User: The target is a MarR family winged helix-turn-helix transcriptional regulator from Bacteria, and the binder is a nanobody, a single antibody domain. Here are the two starting sequences, each numbered straight along the chain.
Target: MDADGTALPVLMRGAGLAYAAAVRQALAEVGYDDLPRDGAFVLSVIAPPGVPLGTVIERLGISKQAAGALVDKLADRNYLRRVADPWDRRQHRVRLTARGADAAAVIRGAVEQIDAKLVARVGEEYLAHTLATLTTLIADA
Starting nanobody: QVQLVESGGGLVQPGRSLRLSCAASGYDIGYQISAWYRQAPGKQRELVASILSATITAYADSVKGRFTISRDNGKNTVYLQMNSLKPEDTAVYYCNVAVGQYWGQGTQVTVSS

A model of the two together, with the target as the first chain:
């Protein structure tokens, strides 16, 4: 057992993979099995009435070009569409289609089920403190 | 354009209560964790409370038992009920939504006799 000195980053990666696996399984069970890698994360970031493309880039931590390609794949598969930002013509917004909104709801349900299982095993307080720690880490970045 | 607008701050006497509101537009807060932070003059910003759901909440030790965070997804608003206010609660209070990327402008809370 050698994760002691960097345990949090390693644990966050493993936790992320566990959530991703459960989300992928839930999506496949209802027929949303054509999402590219990180597609489910993109759909979960987009809230009504849509978000600037820059928000997607920032949340993914990838290049603008890579984010654009991912958005294009999702648009081609009718999960989202690009719309012009009426207040900044250099910016586009991305918004969910009806199919994308349905997929996002499946994703949210899968996450809620994992959270409920965690609460059952470790209690609400431990989960709440974990979330507060991660939230503060991200807010200070 | 995503905007968070805090309200409900003010000057109150110790022992009194205030309720802060953070109304979101351009973003549905039900998709993300919400939090309140505060910053007193000369100090670093600190977490006050965070909420993922009605039953998954966290509080700083200094406010636990006195403050309650809540969220009304239908109104797209997060609240901070602050009871038994003390002079050390004096600070600018900031609303934060969506994993550190959307912040309000802040609302001043001053607790003074």
């Amino acid at each position: 057992m050698d994760a002691d000195g960097t345990a949090l980053p390693v644990l966050m990666r493993g936790a992320g993979l566990a959530y991703a696996a459960a989300v992928r399984q839930a999506l496949a069970e209802v027929g949303y099995d054509d999402l590219p890698r990180d597609g489910a994360f993109v759909l979960s970031v987009i809230a009504p009435p849509g978000v600037p493309l820059g928000t997607v880039i920032e949340r993914l931590g990838i290049s603008k070009q890579a984010a654009g390609a991912l958005v294009d794949k999702l648009a081609d598969r009718n999960y989202l569409r690009r719309v012009a930002d009426p207040w900044d013509r250099r910016q586009h917004r991305v918004r969910l289609t009806a199919r994308g909104a349905d997929a996002a709801a499946v994703i949210r349900g899968a996450v809620e089920q994992i959270d409920a299982k965690l609460v059952a095993r470790v209690g609400e307080e431990y989960l709440a403190h974990t979330l507060a720690t991660l939230t503060t880490l991200i807010a200070d970045a | 354009q995503v905007q968070l607008v805090e309200s409900g701050g003010g000057l109150v006497q110790p022992g009194r209560s205030l309720r802060l509101s953070c109304a979101a537009s351009g973003y549905d807060i039900g998709y993300q964790i919400s939090a309140w932070y505060r910053q007193a003059p000369g100090k670093q910003r600190e977490l006050v409370a965070s909420i993922l759901s009605a039953t998954i909440t966290a509080y700083a030790d200094s406010v636990k038992g006195r403050f309650t965070i809540s969220r009304d997804n239908g109104k797209n608003t997060v609240y901070l009920q602050m009871n038994s206010l003390k002079p050390e609660d004096t600070a600018v209070y900031y609303c934060n939504v969506a994993v550190g990327q959307y912040w309000g402008q802040g609302t001043q809370v001053t607790v003074s006799s």
What does the site look like?

Advisor: MarR proteins are bacterial regulators that bind DNA. The site combines a loop running from Ile46 to Pro52, nearby helix residues such as Thr55, Glu58 and Arg59, and helical stretches between Asp115 and Asp140. It mixes small apolar surfaces (Ala47, Ala128, Leu131, Ala132, Ile138) with charged side chains. In the starting nanobody, CDR1 meets the loop, CDR2 lies along Glu124, Ala128 and Leu131, and CDR3 reaches Thr55, Glu58 and Ile138. Framework residues Arg45 and Lys64 form salt bridges with the target's Asp140 and Glu125.

User: How should I read the comparisons?

Advisor: All the structures and binding outcomes discussed here are computed; none has been measured. Each candidate is compared with the parent, the best design so far, and replaces it only if predicted to bind better.

User: The first candidate pairs two CDR1 changes, Y27H and Y31F. After them, how well does this binder bind?

Advisor: In the parent, Tyr27 packs against the target's Ala47 and Val51, while Tyr31 lies on Ala47, Pro48 and Arg108. Probably far less well than before, so the parent stays. The model settles on no reliable placement for either new residue. Histidine is more polar than tyrosine, which may suit the apolar loop poorly, but the pair can't be separated.

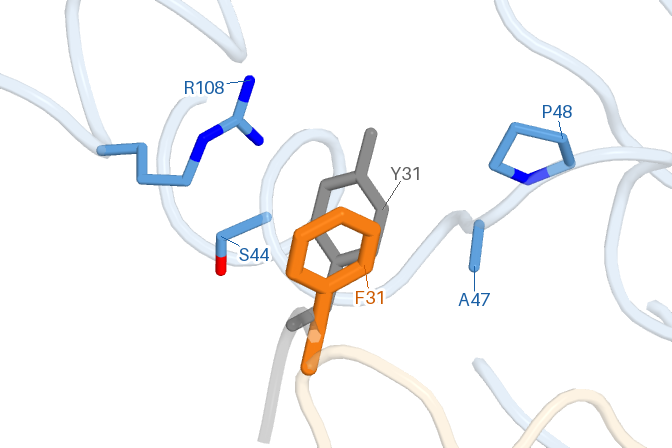
Y31F in close-up, with the old side chain gray, the new one orange, and target residues Ser44, Ala47, Pro48 and Arg108 blue. The close-ups each come from a single predicted structure, whose polar contacts are dashed; the text goes by what most predictions agree on, which may be fewer bonds.

User: Next is T55N in CDR2. Is it expected to increase the affinity of the binder for the target?

Advisor: Thr55 hydrogen-bonds to the target's Glu124. No; a large decrease is expected, and the parent is kept. Asparagine gets no dependable pose. It can also hydrogen-bond, so chemistry alone doesn't explain the size of the drop.

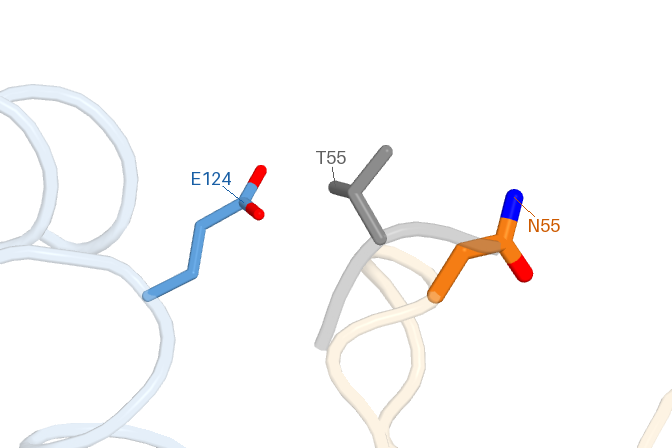
T55N laid onto the earlier design's pose, beside target residue Glu124.

User: How does the Y27R variant stack up against the parent on binding?

Advisor: Tyr27 still packs on Ala47 and Val51 of the target here. The variant is predicted to fall far behind, and the parent is unchanged. No trustworthy position emerges for the arginine. A likely reason is that it puts a positive charge where an aromatic ring met apolar side chains.

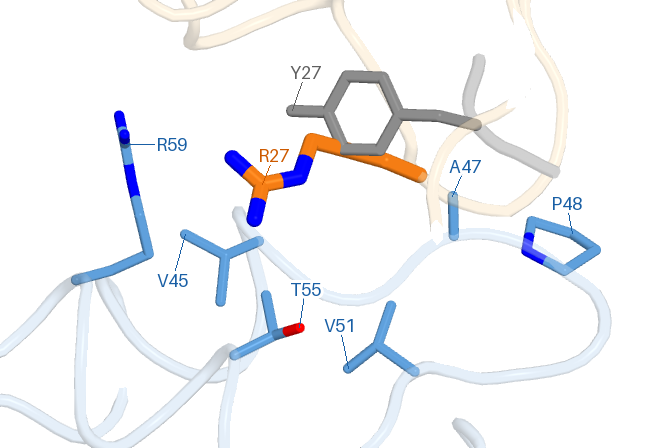
Y27R in close-up, with target residues Val45, Ala47, Pro48, Val51, Thr55 and Arg59.

User: Now D28M, also in CDR1. How well does this one bind?

Advisor: Asp28 sits near the target's Ala47 and Pro48 but makes little contact. Probably less well than before, so the parent stays. Met28 does pack on Pro48, and the two backbones hydrogen-bond there. Elsewhere, Arg45 loses its polar contacts with Ala139 and Asp140, and Ile56 loses Ala128. Those losses may outweigh the local gain.

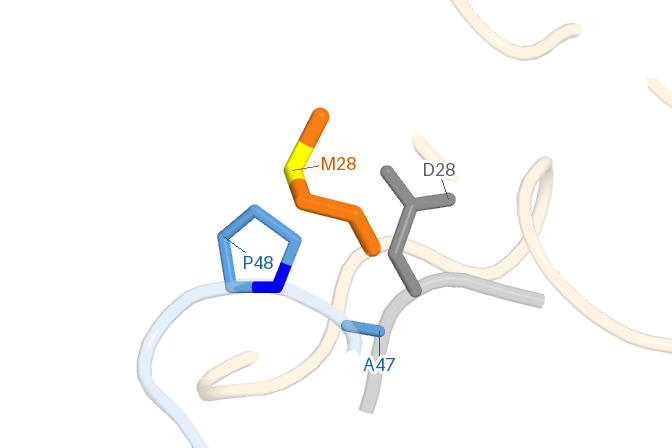
D28M in close-up, with target residues Ala47 and Pro48.

User: Moving to CDR3, is G100S expected to increase the affinity?

Advisor: Gly100 has only slight contact with the target's Ala139. No; a large decrease is expected, and the parent remains. Ser100 has no reliable pose, so the contacts offer no explanation.

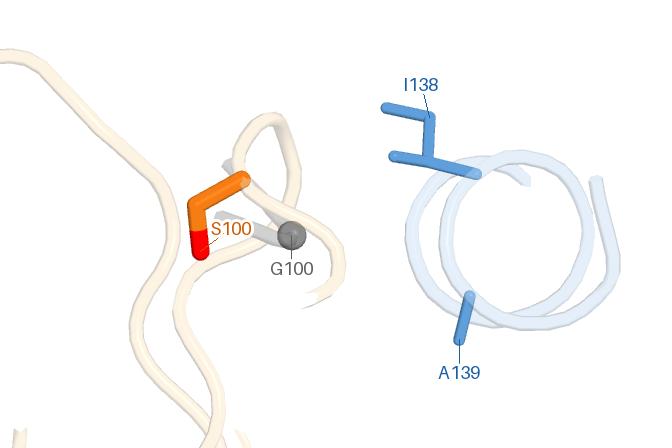
G100S in close-up, with target residues Ile138 and Ala139.

User: The same glycine can take a larger side chain. How does G100L compare with the parent?

Advisor: The starting point is again Gly100, only grazing Ala139. This variant is predicted to come out ahead, so it becomes the new parent. Leu100 packs on the target's Thr55. Tyr27 gains a hydrogen bond to the backbone of Val45, Tyr37 one to the backbone of Thr135, and Ser50 packs on Leu131. Arg45's salt bridge and two packing contacts, Ile56 with Ala128 and Val99 with Ile138, disappear. The likely benefit is the apolar bulk that glycine lacks.

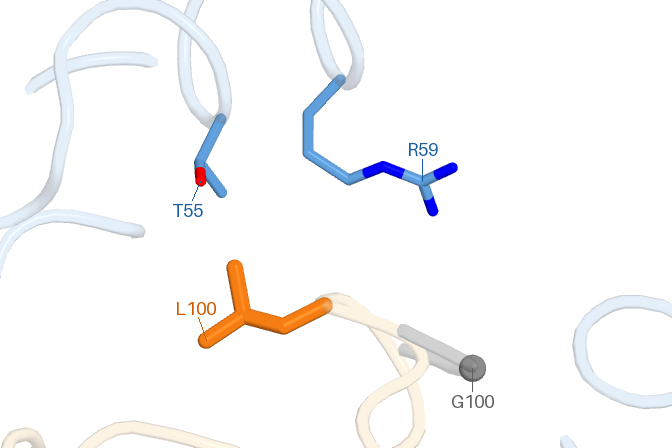
G100L, with the old binder laid onto the new pose, near target residues Thr55 and Arg59.

User: With Leu100 in place, what about its neighbor, Q101P? How well does that candidate bind?

Advisor: Gln101 packs on the target's Ile138 in this parent. Probably less well than before, so the change isn't carried forward. Pro101 packs on Arg59 instead. One contact replaces another, and that swap doesn't clearly explain the drop.

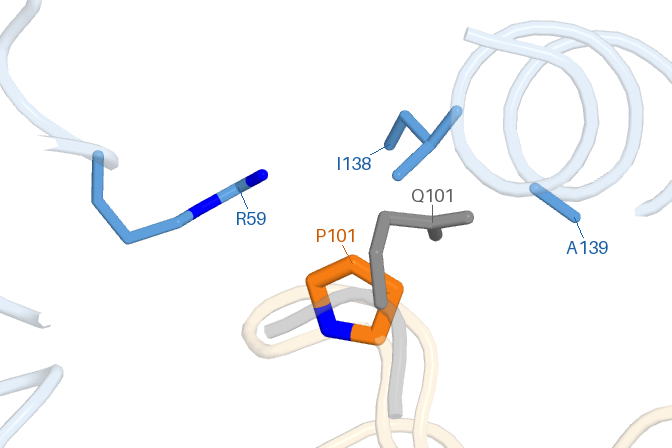
Q101P in close-up, with target residues Arg59, Ile138 and Ala139.

User: The next candidate combines Y31S in CDR1 with S50D and A58S in CDR2. Is an increase in affinity expected?

Advisor: Tyr31 packs on Ala47 of the target, Ser50 on Leu131, and Ala58 on Ala128, Leu131 and Ala132. No; a large decrease is expected, and the parent stays. None of the three new residues has a dependable pose. All three changes add polarity or remove apolar surface at apolar contacts, which may be the cause, though their shares are unknown.

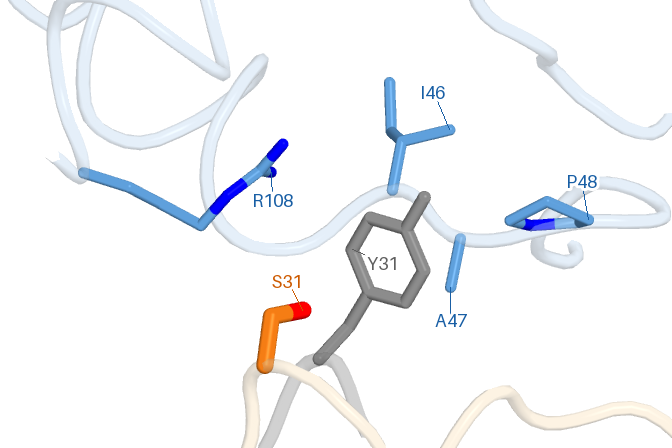
Y31S laid onto the earlier design's pose, with target residues Ile46, Ala47, Pro48 and Arg108.

User: Another triple: I33H in CDR1, I56Y in CDR2 and V99A in CDR3. How does it stack up?

Advisor: Ile33 packs on the target's Leu131, and Ile56 on Asp115 and Leu127. Val99 hydrogen-bonds to Arg59 through its backbone. The triple is predicted to land far behind the parent, which is retained. Again, no new residue is placed with confidence. Swapping isoleucine for polar histidine beside Leu131 is one plausible problem, but the three effects are tangled.

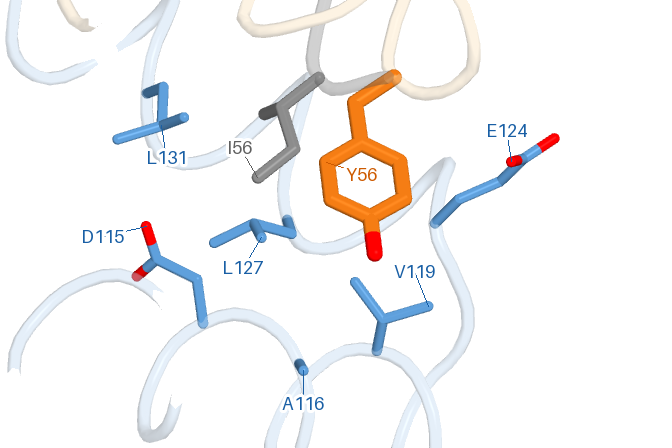
I56Y in close-up, with target residues Asp115, Ala116, Val119, Glu124, Leu127 and Leu131.

User: Back to position 28, this time with D28S. How well does it bind?

Advisor: Asp28 and the target's Pro48 share a backbone-to-backbone hydrogen bond. Probably about as well as before, so the parent stays. Ser28 keeps that bond, and its side chain adds another to the backbone of Pro48. The extra bond apparently brings little net gain.

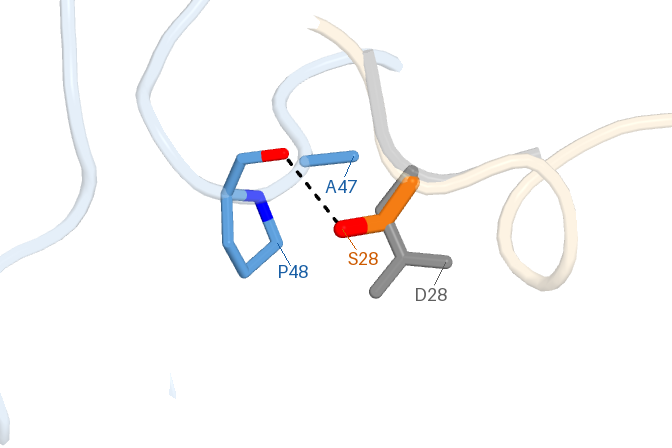
D28S in close-up, with target residues Ala47 and Pro48.

User: Then S50A in CDR2 with L100A in CDR3. Is that expected to increase the affinity?

Advisor: Ser50 packs on the target's Leu131 and Leu100 on Thr55. No; a decrease is expected, and the parent holds. Ala50 keeps Leu131, but Ala100 shifts to Ile138. Contacts from Gly26 to Arg93, Tyr27 to Val45 and Gln101 to Ile138 are lost. Alanine's smaller side chain at position 100 may be part of the reason.

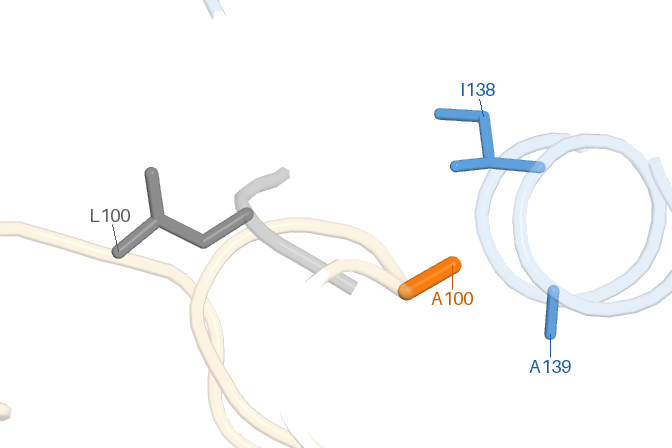
L100A, with the old binder laid onto the new pose, near target residues Ile138 and Ala139.

User: How does Y31L in CDR1, joined with Y102R in CDR3, compare with the parent?

Advisor: Tyr31 packs on the target's Ala47, and Tyr102 lightly contacts Thr55. The pair is predicted to be far behind, so neither change is kept. Neither new side chain has a settled pose. Both changes remove an aromatic ring, which may matter, but the candidate can't say which loss counts more.

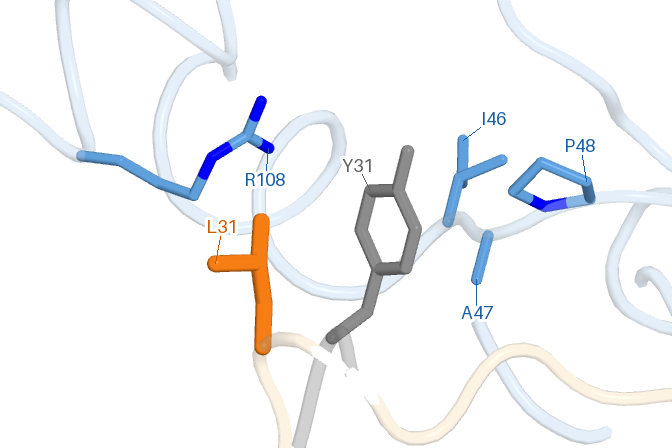
Y31L laid onto the earlier design's pose, with target residues Ile46, Ala47, Pro48 and Arg108.

User: Two CDR3 changes follow, L100W and Y102A. How well does this candidate bind?

Advisor: Leu100 packs on Thr55 of the target, and Tyr102 lies lightly against the same residue. Probably less well than before; the parent stays. Trp100 only grazes Arg59, and Ala102 has no steady contact. Ala98 gains Ile138, but Gly26 loses Arg93, and Tyr27 loses Val45 and Ala47. The larger ring seems not to replace leucine's packing, though Y102A may contribute.

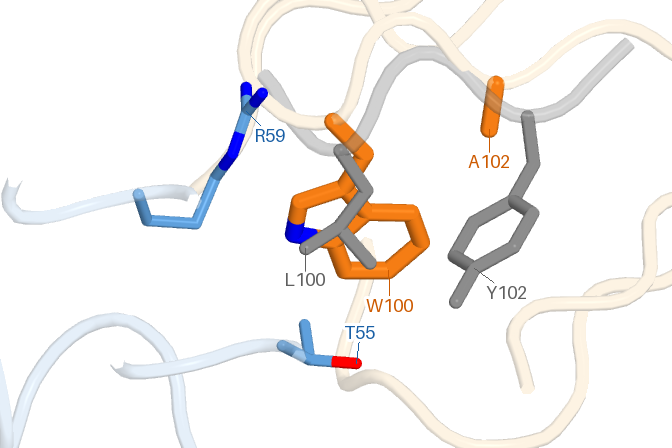
L100W and Y102A in close-up, with target residues Thr55 and Arg59.

User: Next come G26Y and Q32R in CDR1, along with Q101P in CDR3. Is an increase in affinity expected?

Advisor: Gly26 hydrogen-bonds to the target's Arg93 through its backbone, Gln32 lightly contacts Ser44 and Val45, and Gln101 packs on Ile138. Yes, an increase is expected, and all three changes enter the new parent. Tyr26 packs on Trp87, Arg32 hydrogen-bonds to the backbones of Ser44 and Ile46, and Pro101 packs on Glu58 and Arg59. Tyr31 loses Ala47, and Ser50 loses Leu131. The new aromatic and polar contacts in CDR1 may drive the gain, since Q101P alone was predicted to hurt, but that isn't isolated.

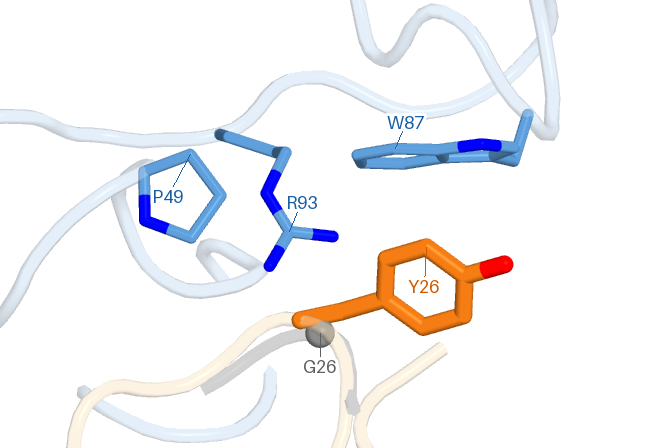
G26Y in close-up, with target residues Pro49, Trp87 and Arg93.

User: And I56L with T57I, both in CDR2: how does that variant stack up?

Advisor: Ile56 packs on the target's Leu127 and Ala128, while Thr57 only brushes Ala128. The pair is predicted to be ahead, so it becomes the parent. Leu56 packs on Glu124 and Leu127, Ile57 still only brushes Ala128, and Ile33 gains Thr135. Thr55 loses its hydrogen bond to Glu124. Better apolar packing is a reasonable guess, with credit shared between the two changes.

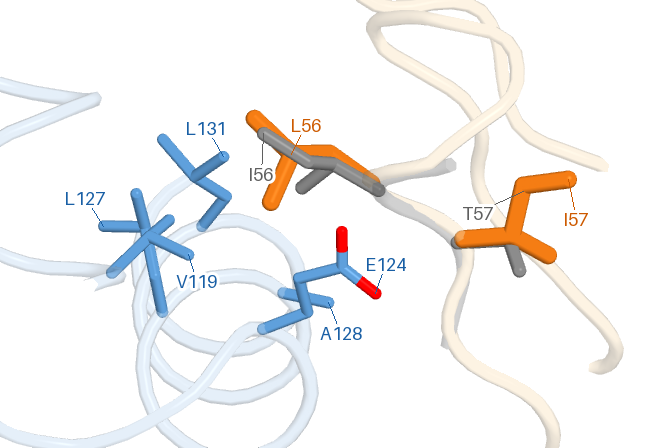
I56L and T57I in close-up, with target residues Val119, Glu124, Leu127, Ala128 and Leu131.

User: Which design is the overall best?

Advisor: It's this last parent, which carries G26Y, Q32R, I56L, T57I, G100L and Q101P. It is predicted to bind far better than the starting nanobody.
Final nanobody: QVQLVESGGGLVQPGRSLRLSCAASYYDIGYRISAWYRQAPGKQRELVASILSATLIAYADSVKGRFTISRDNGKNTVYLQMNSLKPEDTAVYYCNVAVLPYWGQGTQVTVSS

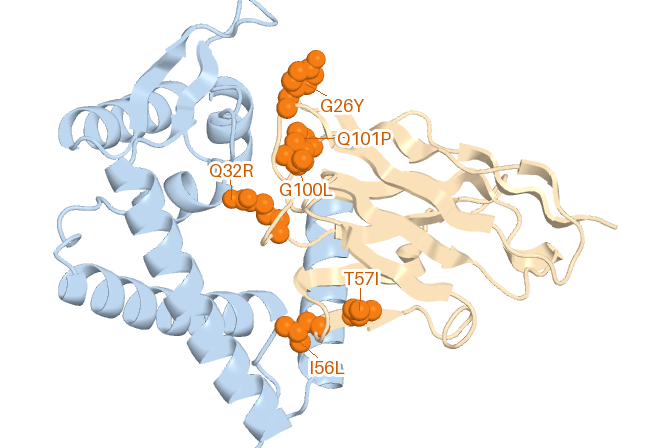
The whole final complex, with the target pale blue, the binder pale orange, and the side chains that differ from the start shown as orange spheres.

User: So what does this target want from a binder?

Advisor: The predictions favor an aromatic CDR1 against the target's loop. Tyrosine at 27 suits Ala47 and Val51, and arginine there is a poor choice. Tyrosine at 31 also looks worth keeping, though its replacements were only tried alongside other changes. Tyr26 against Trp87 and Arg32 near Ser44 look useful, but they arrived together. Position 28 tolerates serine, while methionine is disfavored.

Along the helices, apolar side chains at 33, 56 and 58 suit Leu127, Ala128 and Leu131; polar swaps there appear only in losing combinations. Thr55 is best not changed to asparagine, even though the final design does without its bond to Glu124. In CDR3, leucine at 100 is favored over glycine and serine, and probably over alanine and tryptophan, which were tested in pairs. Keeping Tyr102 seems prudent. Proline at 101 depends on its surroundings: it is disfavored alone but present in the best design. At the edge, Arg45 and Lys64 offer positive charges to Asp140 and Glu125, although the gain from G100L came even as Arg45's salt bridge was lost.